Engineer: How does a nanobody grip a surface that mixes greasy helical side chains with polar groups and exposed loop backbone? That is the problem posed by this bacterial HMA domain-containing protein.

Target: MAQVKKVTLNIQGMHCNSCASGIQMVLQSTDGVLNASANYDAKKGEVEFDEERTNIDAILKAIEQLGYKAMPQ

Starting nanobody: EVQLVESGGGLVQAGGSLRLSCAASGFTVSDYKMDWYRQAPGKQRVVVASIFRSGITAYSNSVKGRFTISRDNAKNTVYLQMNSLKPEDTAVYYCAADRSGVEFEEGIMYWGQGTQVTVSS

Modelled complex:
């Protein structure tokens, strides 16, 4: 049914833990995203999403709209 | 001089509403990620609402649907509308400005002094 994909992201521009929390909160509210987390110390994010509802490019754009830069690992 | 001054806190009955204000000086609120944090007695200070420079908002699960962050750029002020308040919302609420993003090599964070919100059952 769902075409679930899990991607690890390298994230630039996070300067505090609230940045990571903010990215996580936005992604968790994004259509098609099943799980999302972000880690400030590692400068990484992880997103699990339904490929039938969203895609990695849309997720990267959502993060860019927040002022950060994300790239798949 | 950067300054953040919170106001609007107080005592309210459960189910009630409050609107917090954060008046900023020394910088433009739309140039920063603006946050509301809260700190309950004996707990760590945690972010509950954010408004990014783009205008995108984000909320913690504990307040989503009940709290609304907004900003008024003409007044250089950020607001937190708190509806359907619960006793567990009792905390000191802090406004913060976060200078973060890819165009900055390091972050700077400015804090207000806080405003007490007490929700009685």
């Amino acid at each position: 049914m769902a075409q679930v994909k899990k991607v690890t992201l390298n994230i630039q521009g996070m300067h505090c833990n609230s940045c990571a929390s903010g990215i996580q909160m936005v992604l968790q509210s994004t259509d098609g995203v099943l799980n999302a987390s972000a880690n400030y110390d590692a400068k990484k994010g992880e997103v699990e999403f339904d490929e039938e509802r969203t895609n990695i490019d849309a997720i990267l754009k959502a993060i860019e709209q927040l002022g950060y830069k994300a790239m798949p690992q | 001089e950067v300054q953040l001054v919170e106001s609007g806190g107080g005592l309210v009955q459960a189910g009630g509403s409050l609107r917090l204000s954060c008046a900023a000086s020394g910088f433009t609120v739309s140039d920063y990620k603006m946050d509301w944090y809260r700190q309950a007695p004996g707990k760590q200070r945690v972010v509950v609402a954010s408004i990014f420079r783009s205008g995108i908002t984000a909320y913690s699960n504990s307040v989503k649907g009940r709290f609304t962050i907004s900003r008024d750029n003409a007044k250089n002020t950020v607001y937190l509308q708190m509806n359907s308040l619960k006793p567990e919302d009792t905390a000191v609420y802090y406004c913060a400005a976060d200078r973060s993003g890819v165009e900055f090599e390091e972050g700077i964070m400015y804090w207000g002094q806080g405003t007490q919100v007490t929700v009685s059952s």

Analyst: The structures and binding effects, however plausible, are computed rather than measured. Numbering is sequential along each chain, not by an antibody scheme.

Engineer: Would a nanobody variant with A58H and F104Q outcompete the starting design?

Analyst: No, it is predicted to lose badly. Originally, Ala58 in CDR2 rests against target Met25, and the backbone of Phe104 in CDR3 hydrogen-bonds to target His15. The variant has no reliable pose, and neither substitution can be blamed alone.

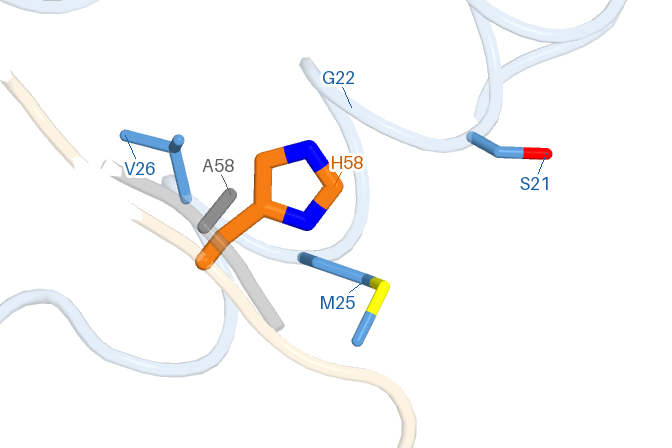
A58H near target Met25 and Val26, with the old side chain gray, the new one orange and target residues blue. These views use one predicted model apiece and draw its polar contacts as dashes; the text counts only contacts that most of the models share.

Engineer: Is A58G beneficial, detrimental or neutral?

Analyst: Beneficial, by prediction, so this becomes the working design. Gly58 only grazes target Met25 and Val26, but binder Ile56 gains packing against Val26. Removing the methyl may let CDR2 settle closer to the helix.

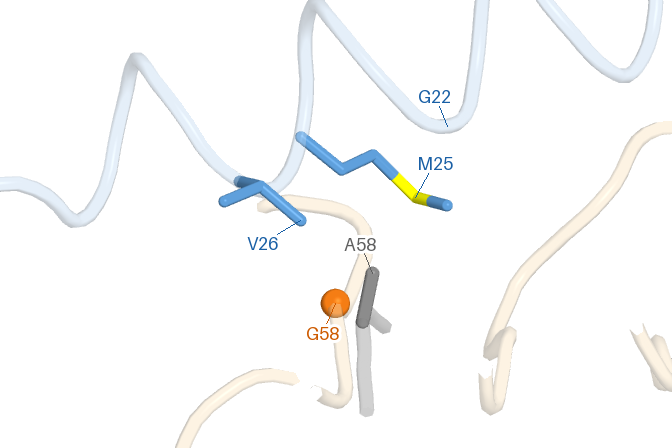
A58G beside target Gly22, Met25 and Val26.

Engineer: Does S50R with G58S retain, exceed or fall short of the working design's binding?

Analyst: It falls far short in the prediction. CDR2 residues Ser50 and Gly58 both lie at the fringe of target Met25, and no dependable pose emerges once they change. Added charge or bulk may suit that greasy patch poorly.

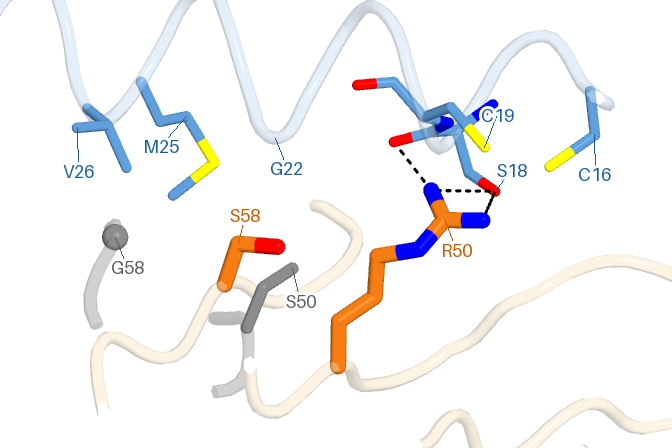
S50R and G58S near target Ser18, Met25 and Val26.

Engineer: Does G58Q raise binding?

Analyst: It doesn't; predicted binding drops sharply, with no convincing pose. Glutamine probably cannot fit where glycine skims target Met25 and Val26.

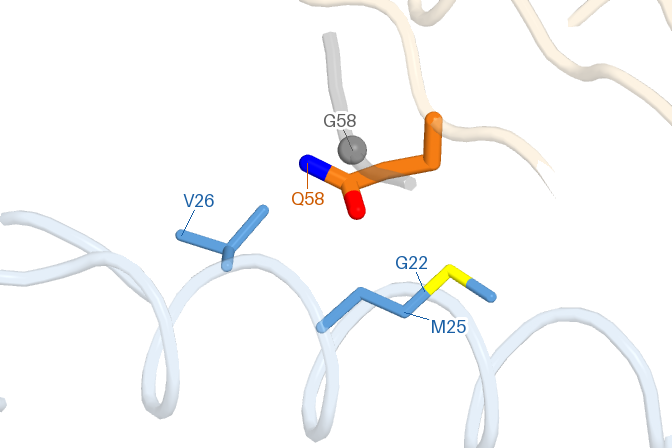
G58Q beside target Gly22, Met25 and Val26.

Engineer: Would the K33A variant outcompete the working design?

Analyst: No, it is expected to lose. Lys33 in CDR1 hydrogen-bonds to the backbone of target Ser18, whereas alanine makes no lasting contact. Binder Asp98 also loses its bond to Ser18, and binder Phe52 its packing on target Tyr68, suggesting that lysine steadies its neighbours.

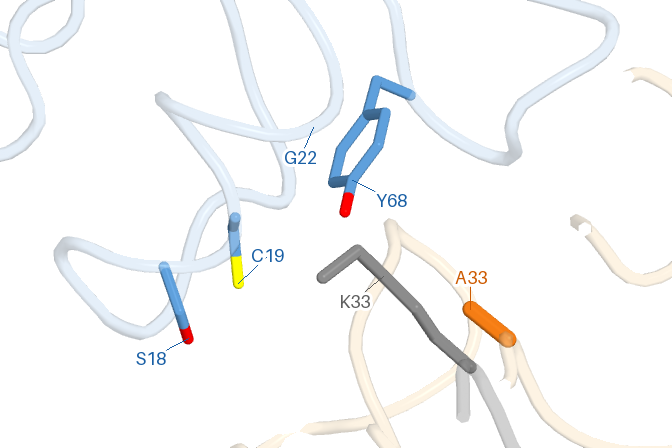
K33A near target Ser18, Cys19 and Tyr68.

Engineer: Which label fits G101I with F104Q: beneficial, detrimental or neutral?

Analyst: Strongly detrimental, as modelled, with no trustworthy pose. In the working design, Gly101 bonds to target Gly13 and His15, and Phe104 to His15, all through the binder's backbone. A branched isoleucine could obstruct that close approach, though the pair leaves the cause open.

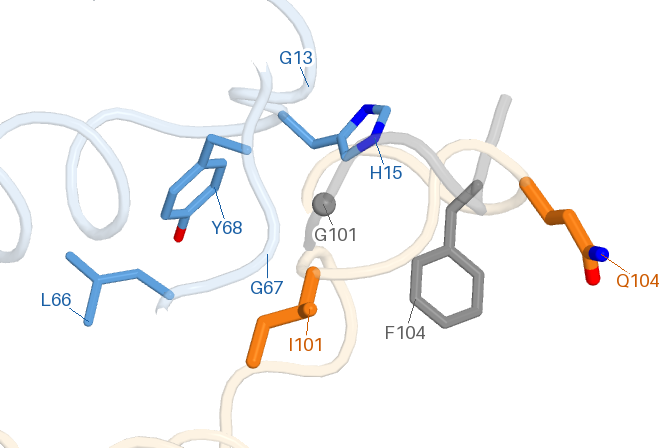
G101I and F104Q near target Gly13, His15 and Tyr68.

Engineer: Does S100R with G101H match, exceed or fall short of the working design?

Analyst: Its computed binding falls far short. Binder Ser100 ordinarily packs against target His15, next to the backbone bonds of Gly101. The variant cannot be placed confidently, perhaps because two large side chains crowd this stretch of CDR3.

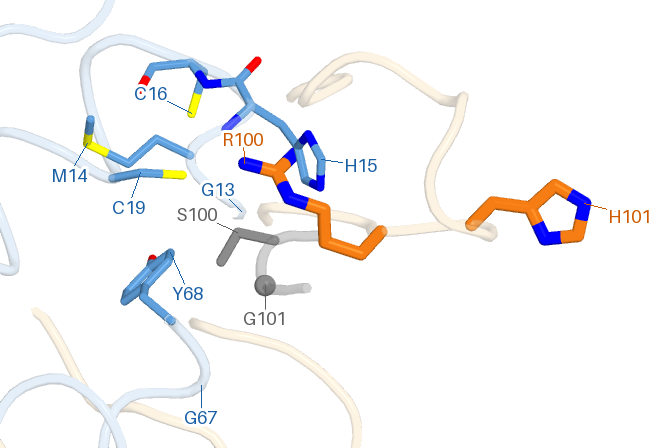
S100R and G101H laid onto the earlier design's pose, near target Gly13, His15 and Tyr68.

Engineer: Say whether V102Y with M109H raises binding.

Analyst: It does in the prediction, and both enter the working design. Like valine, binder Tyr102 packs against target Gln12 and Lys69 and shares a backbone bond with target Gly67, though packing on target Tyr68 drops out. Binder His109, like methionine, only brushes target Cys16 and Ser18. These contacts don't explain the gain.

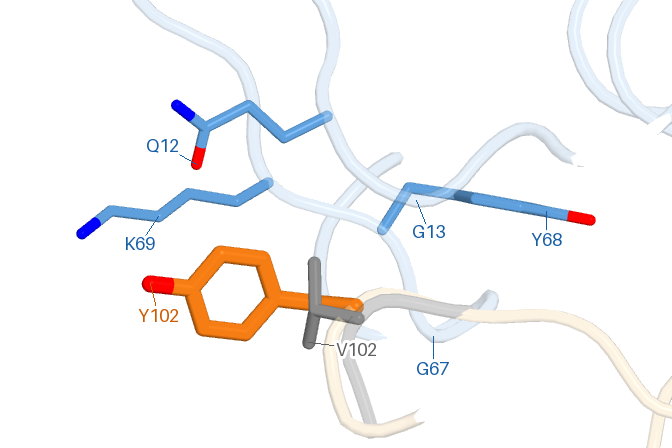
V102Y beside target Gln12, Gly67 and Lys69.

Engineer: Would G58A with Y102P outcompete that design?

Analyst: No, it is predicted to lose. Ala58 regains target Met25, but binder Ile56 loses target Val26. Pro102 packs against target Gln12 and Gly13 but has no amide hydrogen, and the bond to target Gly67 disappears. Binder Ser100 loses its bond to Gly13, although Asp98 picks up target Cys16. Either substitution could be responsible.

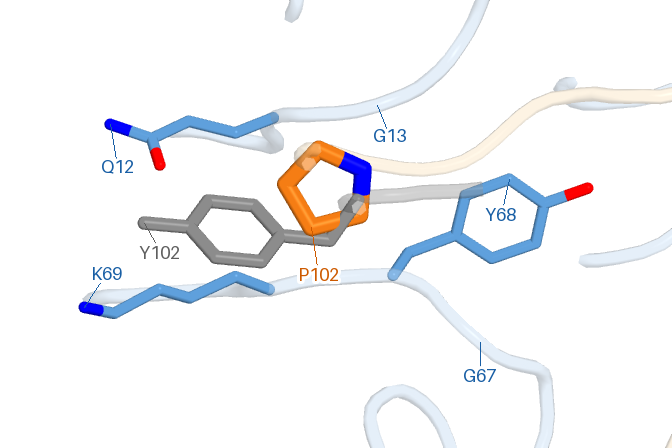
Y102P near target Gln12, Gly13 and Gly67.

Engineer: Is Y59D beneficial, detrimental or neutral?

Analyst: Detrimental, as computed. Either residue scarcely reaches target Met25, yet binder Ser54 and Ile56 both lose contact with target Gln65. The tyrosine may support the shape of CDR2.

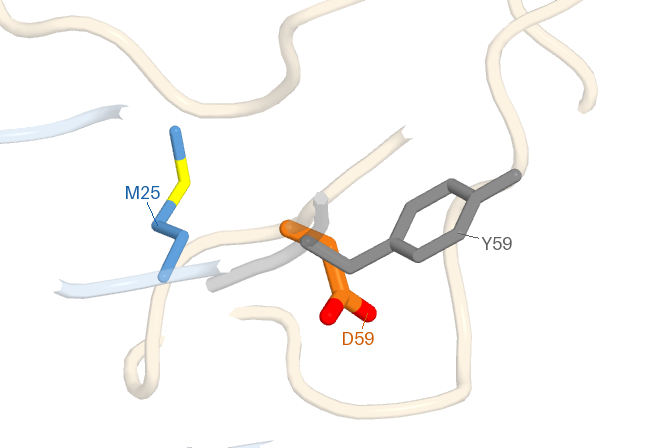
Y59D near target Met25.

Engineer: Does G58H retain, exceed or fall short of the working design's binding?

Analyst: It is predicted to fall far short, without a credible pose. Like glutamine, histidine seems too large for glycine's place beside target Met25 and Val26.

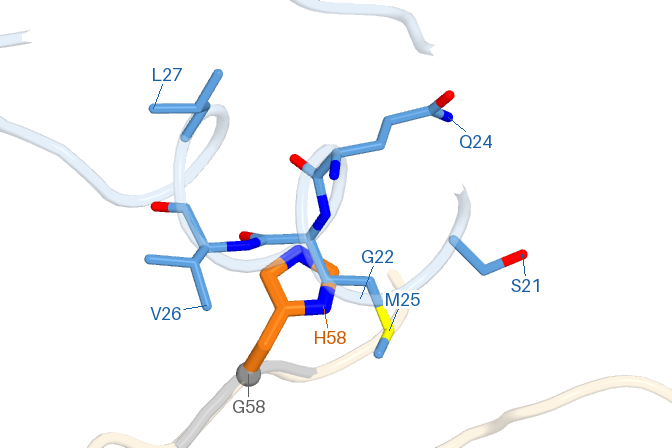
G58H laid onto the earlier design's pose, near target Gly22, Met25 and Val26.

Engineer: Does K33I with Y102P raise binding?

Analyst: It doesn't; modelled binding falls steeply. Ile33 loses lysine's bond to target Ser18, while Pro102 touches target Tyr68 without the bond to Gly67. Binder Ser100 also loses its bonds to target Gly13 and His15. Weakening two polar anchors together probably explains the drop.

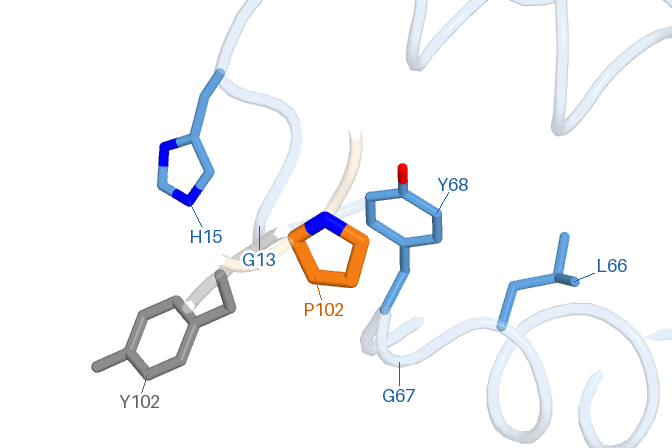
Y102P near target Gly67 and Tyr68, with the old binder laid onto the new pose.

Engineer: Would the G101A variant outcompete the working design?

Analyst: No, it is expected to lose heavily, and its pose is uncertain. Even a methyl seems too much where glycine bonds to target Gly13 and His15, either for lack of room or because the loop needs glycine's backbone angles.

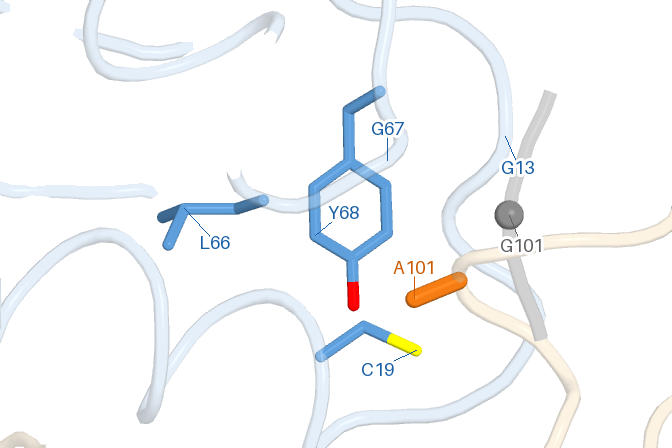
G101A laid onto the earlier design's pose, near target Gly13, Gly67 and Tyr68.

Engineer: How would you label I56G with G107S: beneficial, detrimental or neutral?

Analyst: Severely detrimental, by prediction, with no settled pose. Binder Ile56 packs against target Val26, Gln65 and Leu66, while binder Gly107 hardly meets target His15. Losing isoleucine's hydrophobic surface is a likely cause, but it isn't isolated.

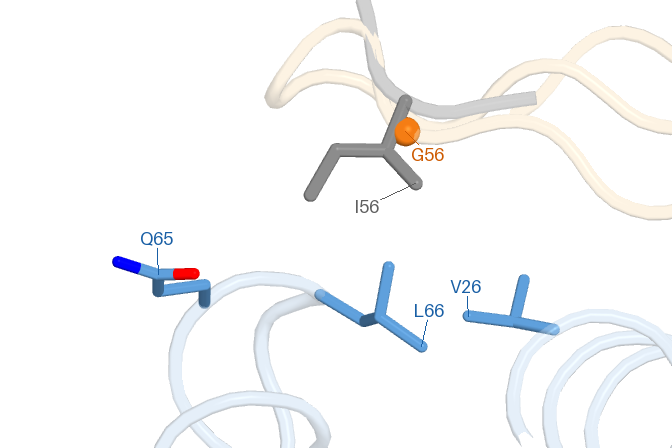
I56G beside target Val26, Gln65 and Leu66.

Engineer: Does S100Y match, exceed or fall short of the working design?

Analyst: Its predicted binding falls far short. Serine bonds to the backbone of target Gly13 and His15. Tyrosine instead packs against target Cys19, Leu66, Gly67 and Tyr68 and bonds to the Leu66 backbone. Meanwhile, binder Tyr102 loses its Gly67 bond and Ile56 loses target Gln65, so the ring appears to gain contacts by displacing others.

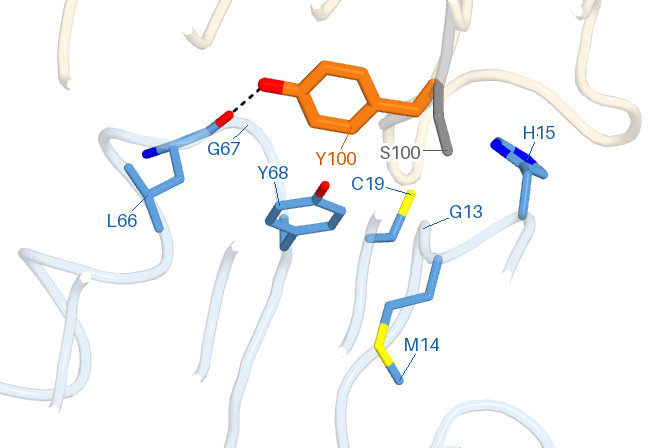
S100Y among target His15, Cys19, Leu66 and Tyr68.

Engineer: Say whether S50I raises binding.

Analyst: It does, by a large predicted margin, and it joins the working design. Serine scarcely reaches target Met25, whereas isoleucine packs against both Met25 and Ser18, plausibly filling a gap with nonpolar surface. Binder Val47 shifts from Met25 to Ser18, Lys33 trades its bond to the Ser18 backbone for packing on target Cys19, and Asp98 gains target Cys16.

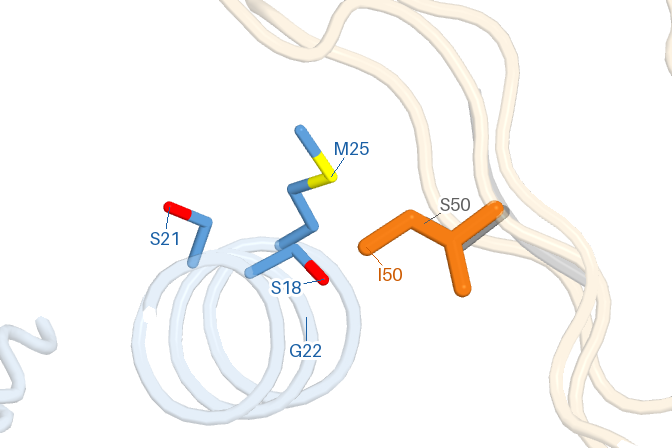
S50I beside target Ser18, Gly22 and Met25.

Engineer: Would S100A with Y102V outcompete that design?

Analyst: Plausibly not; they look evenly matched in the prediction, so the working design stays. Ala100 gives up serine's bonds to target Gly13 and His15 and packs against target Tyr68. Val102 keeps tyrosine's contacts, while binder Val47 loses target Ser18. Neither the serine hydroxyl nor the tyrosine ring seems essential here.

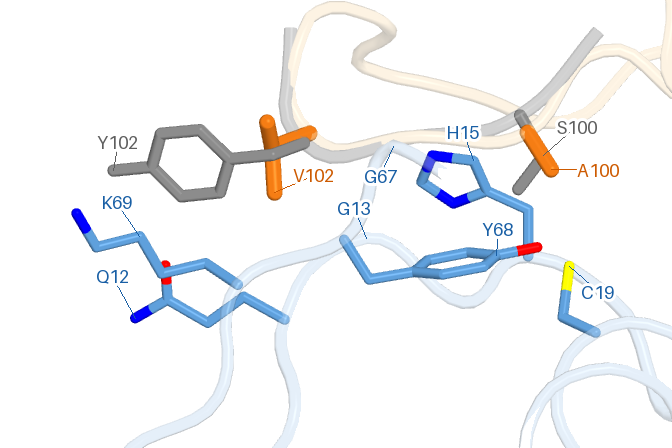
Y102V and S100A near target Gln12, His15, Tyr68 and Lys69.

Engineer: Which design is best overall?

Analyst: The one carrying S50I, A58G, V102Y and M109H. It is predicted to bind far better than the start, with a confidently modelled interface.

Final nanobody: EVQLVESGGGLVQAGGSLRLSCAASGFTVSDYKMDWYRQAPGKQRVVVAIIFRSGITGYSNSVKGRFTISRDNAKNTVYLQMNSLKPEDTAVYYCAADRSGYEFEEGIHYWGQGTQVTVSS

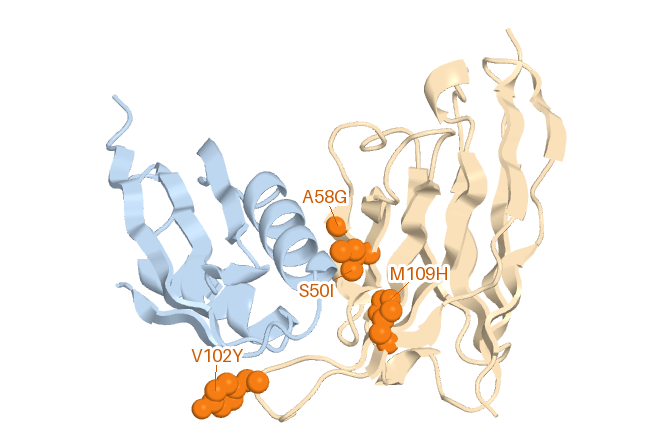
The whole final complex, with the target pale blue, the binder pale orange and side chains that differ from the start as orange spheres.

Engineer: What does this target want from a binder?

Analyst: Against its helices, the predictions favor hydrophobic side chains at binder Ile50, Phe52 and Ile56, with glycine at 58 and tyrosine kept at 59. Target Ser18 takes hydrogen bonds from binder Lys33, Asp35, Tyr37 and Asp98. Along the target's loops, they favor backbone pairing by CDR3, with serine or alanine at 100, glycine at 101, and tyrosine or valine at 102. They argue against bulk at binder positions 58, 100 and 101 and against removing Lys33. On evidence from paired substitutions only, they also disfavor arginine at 50, glycine at 56 and proline at 102.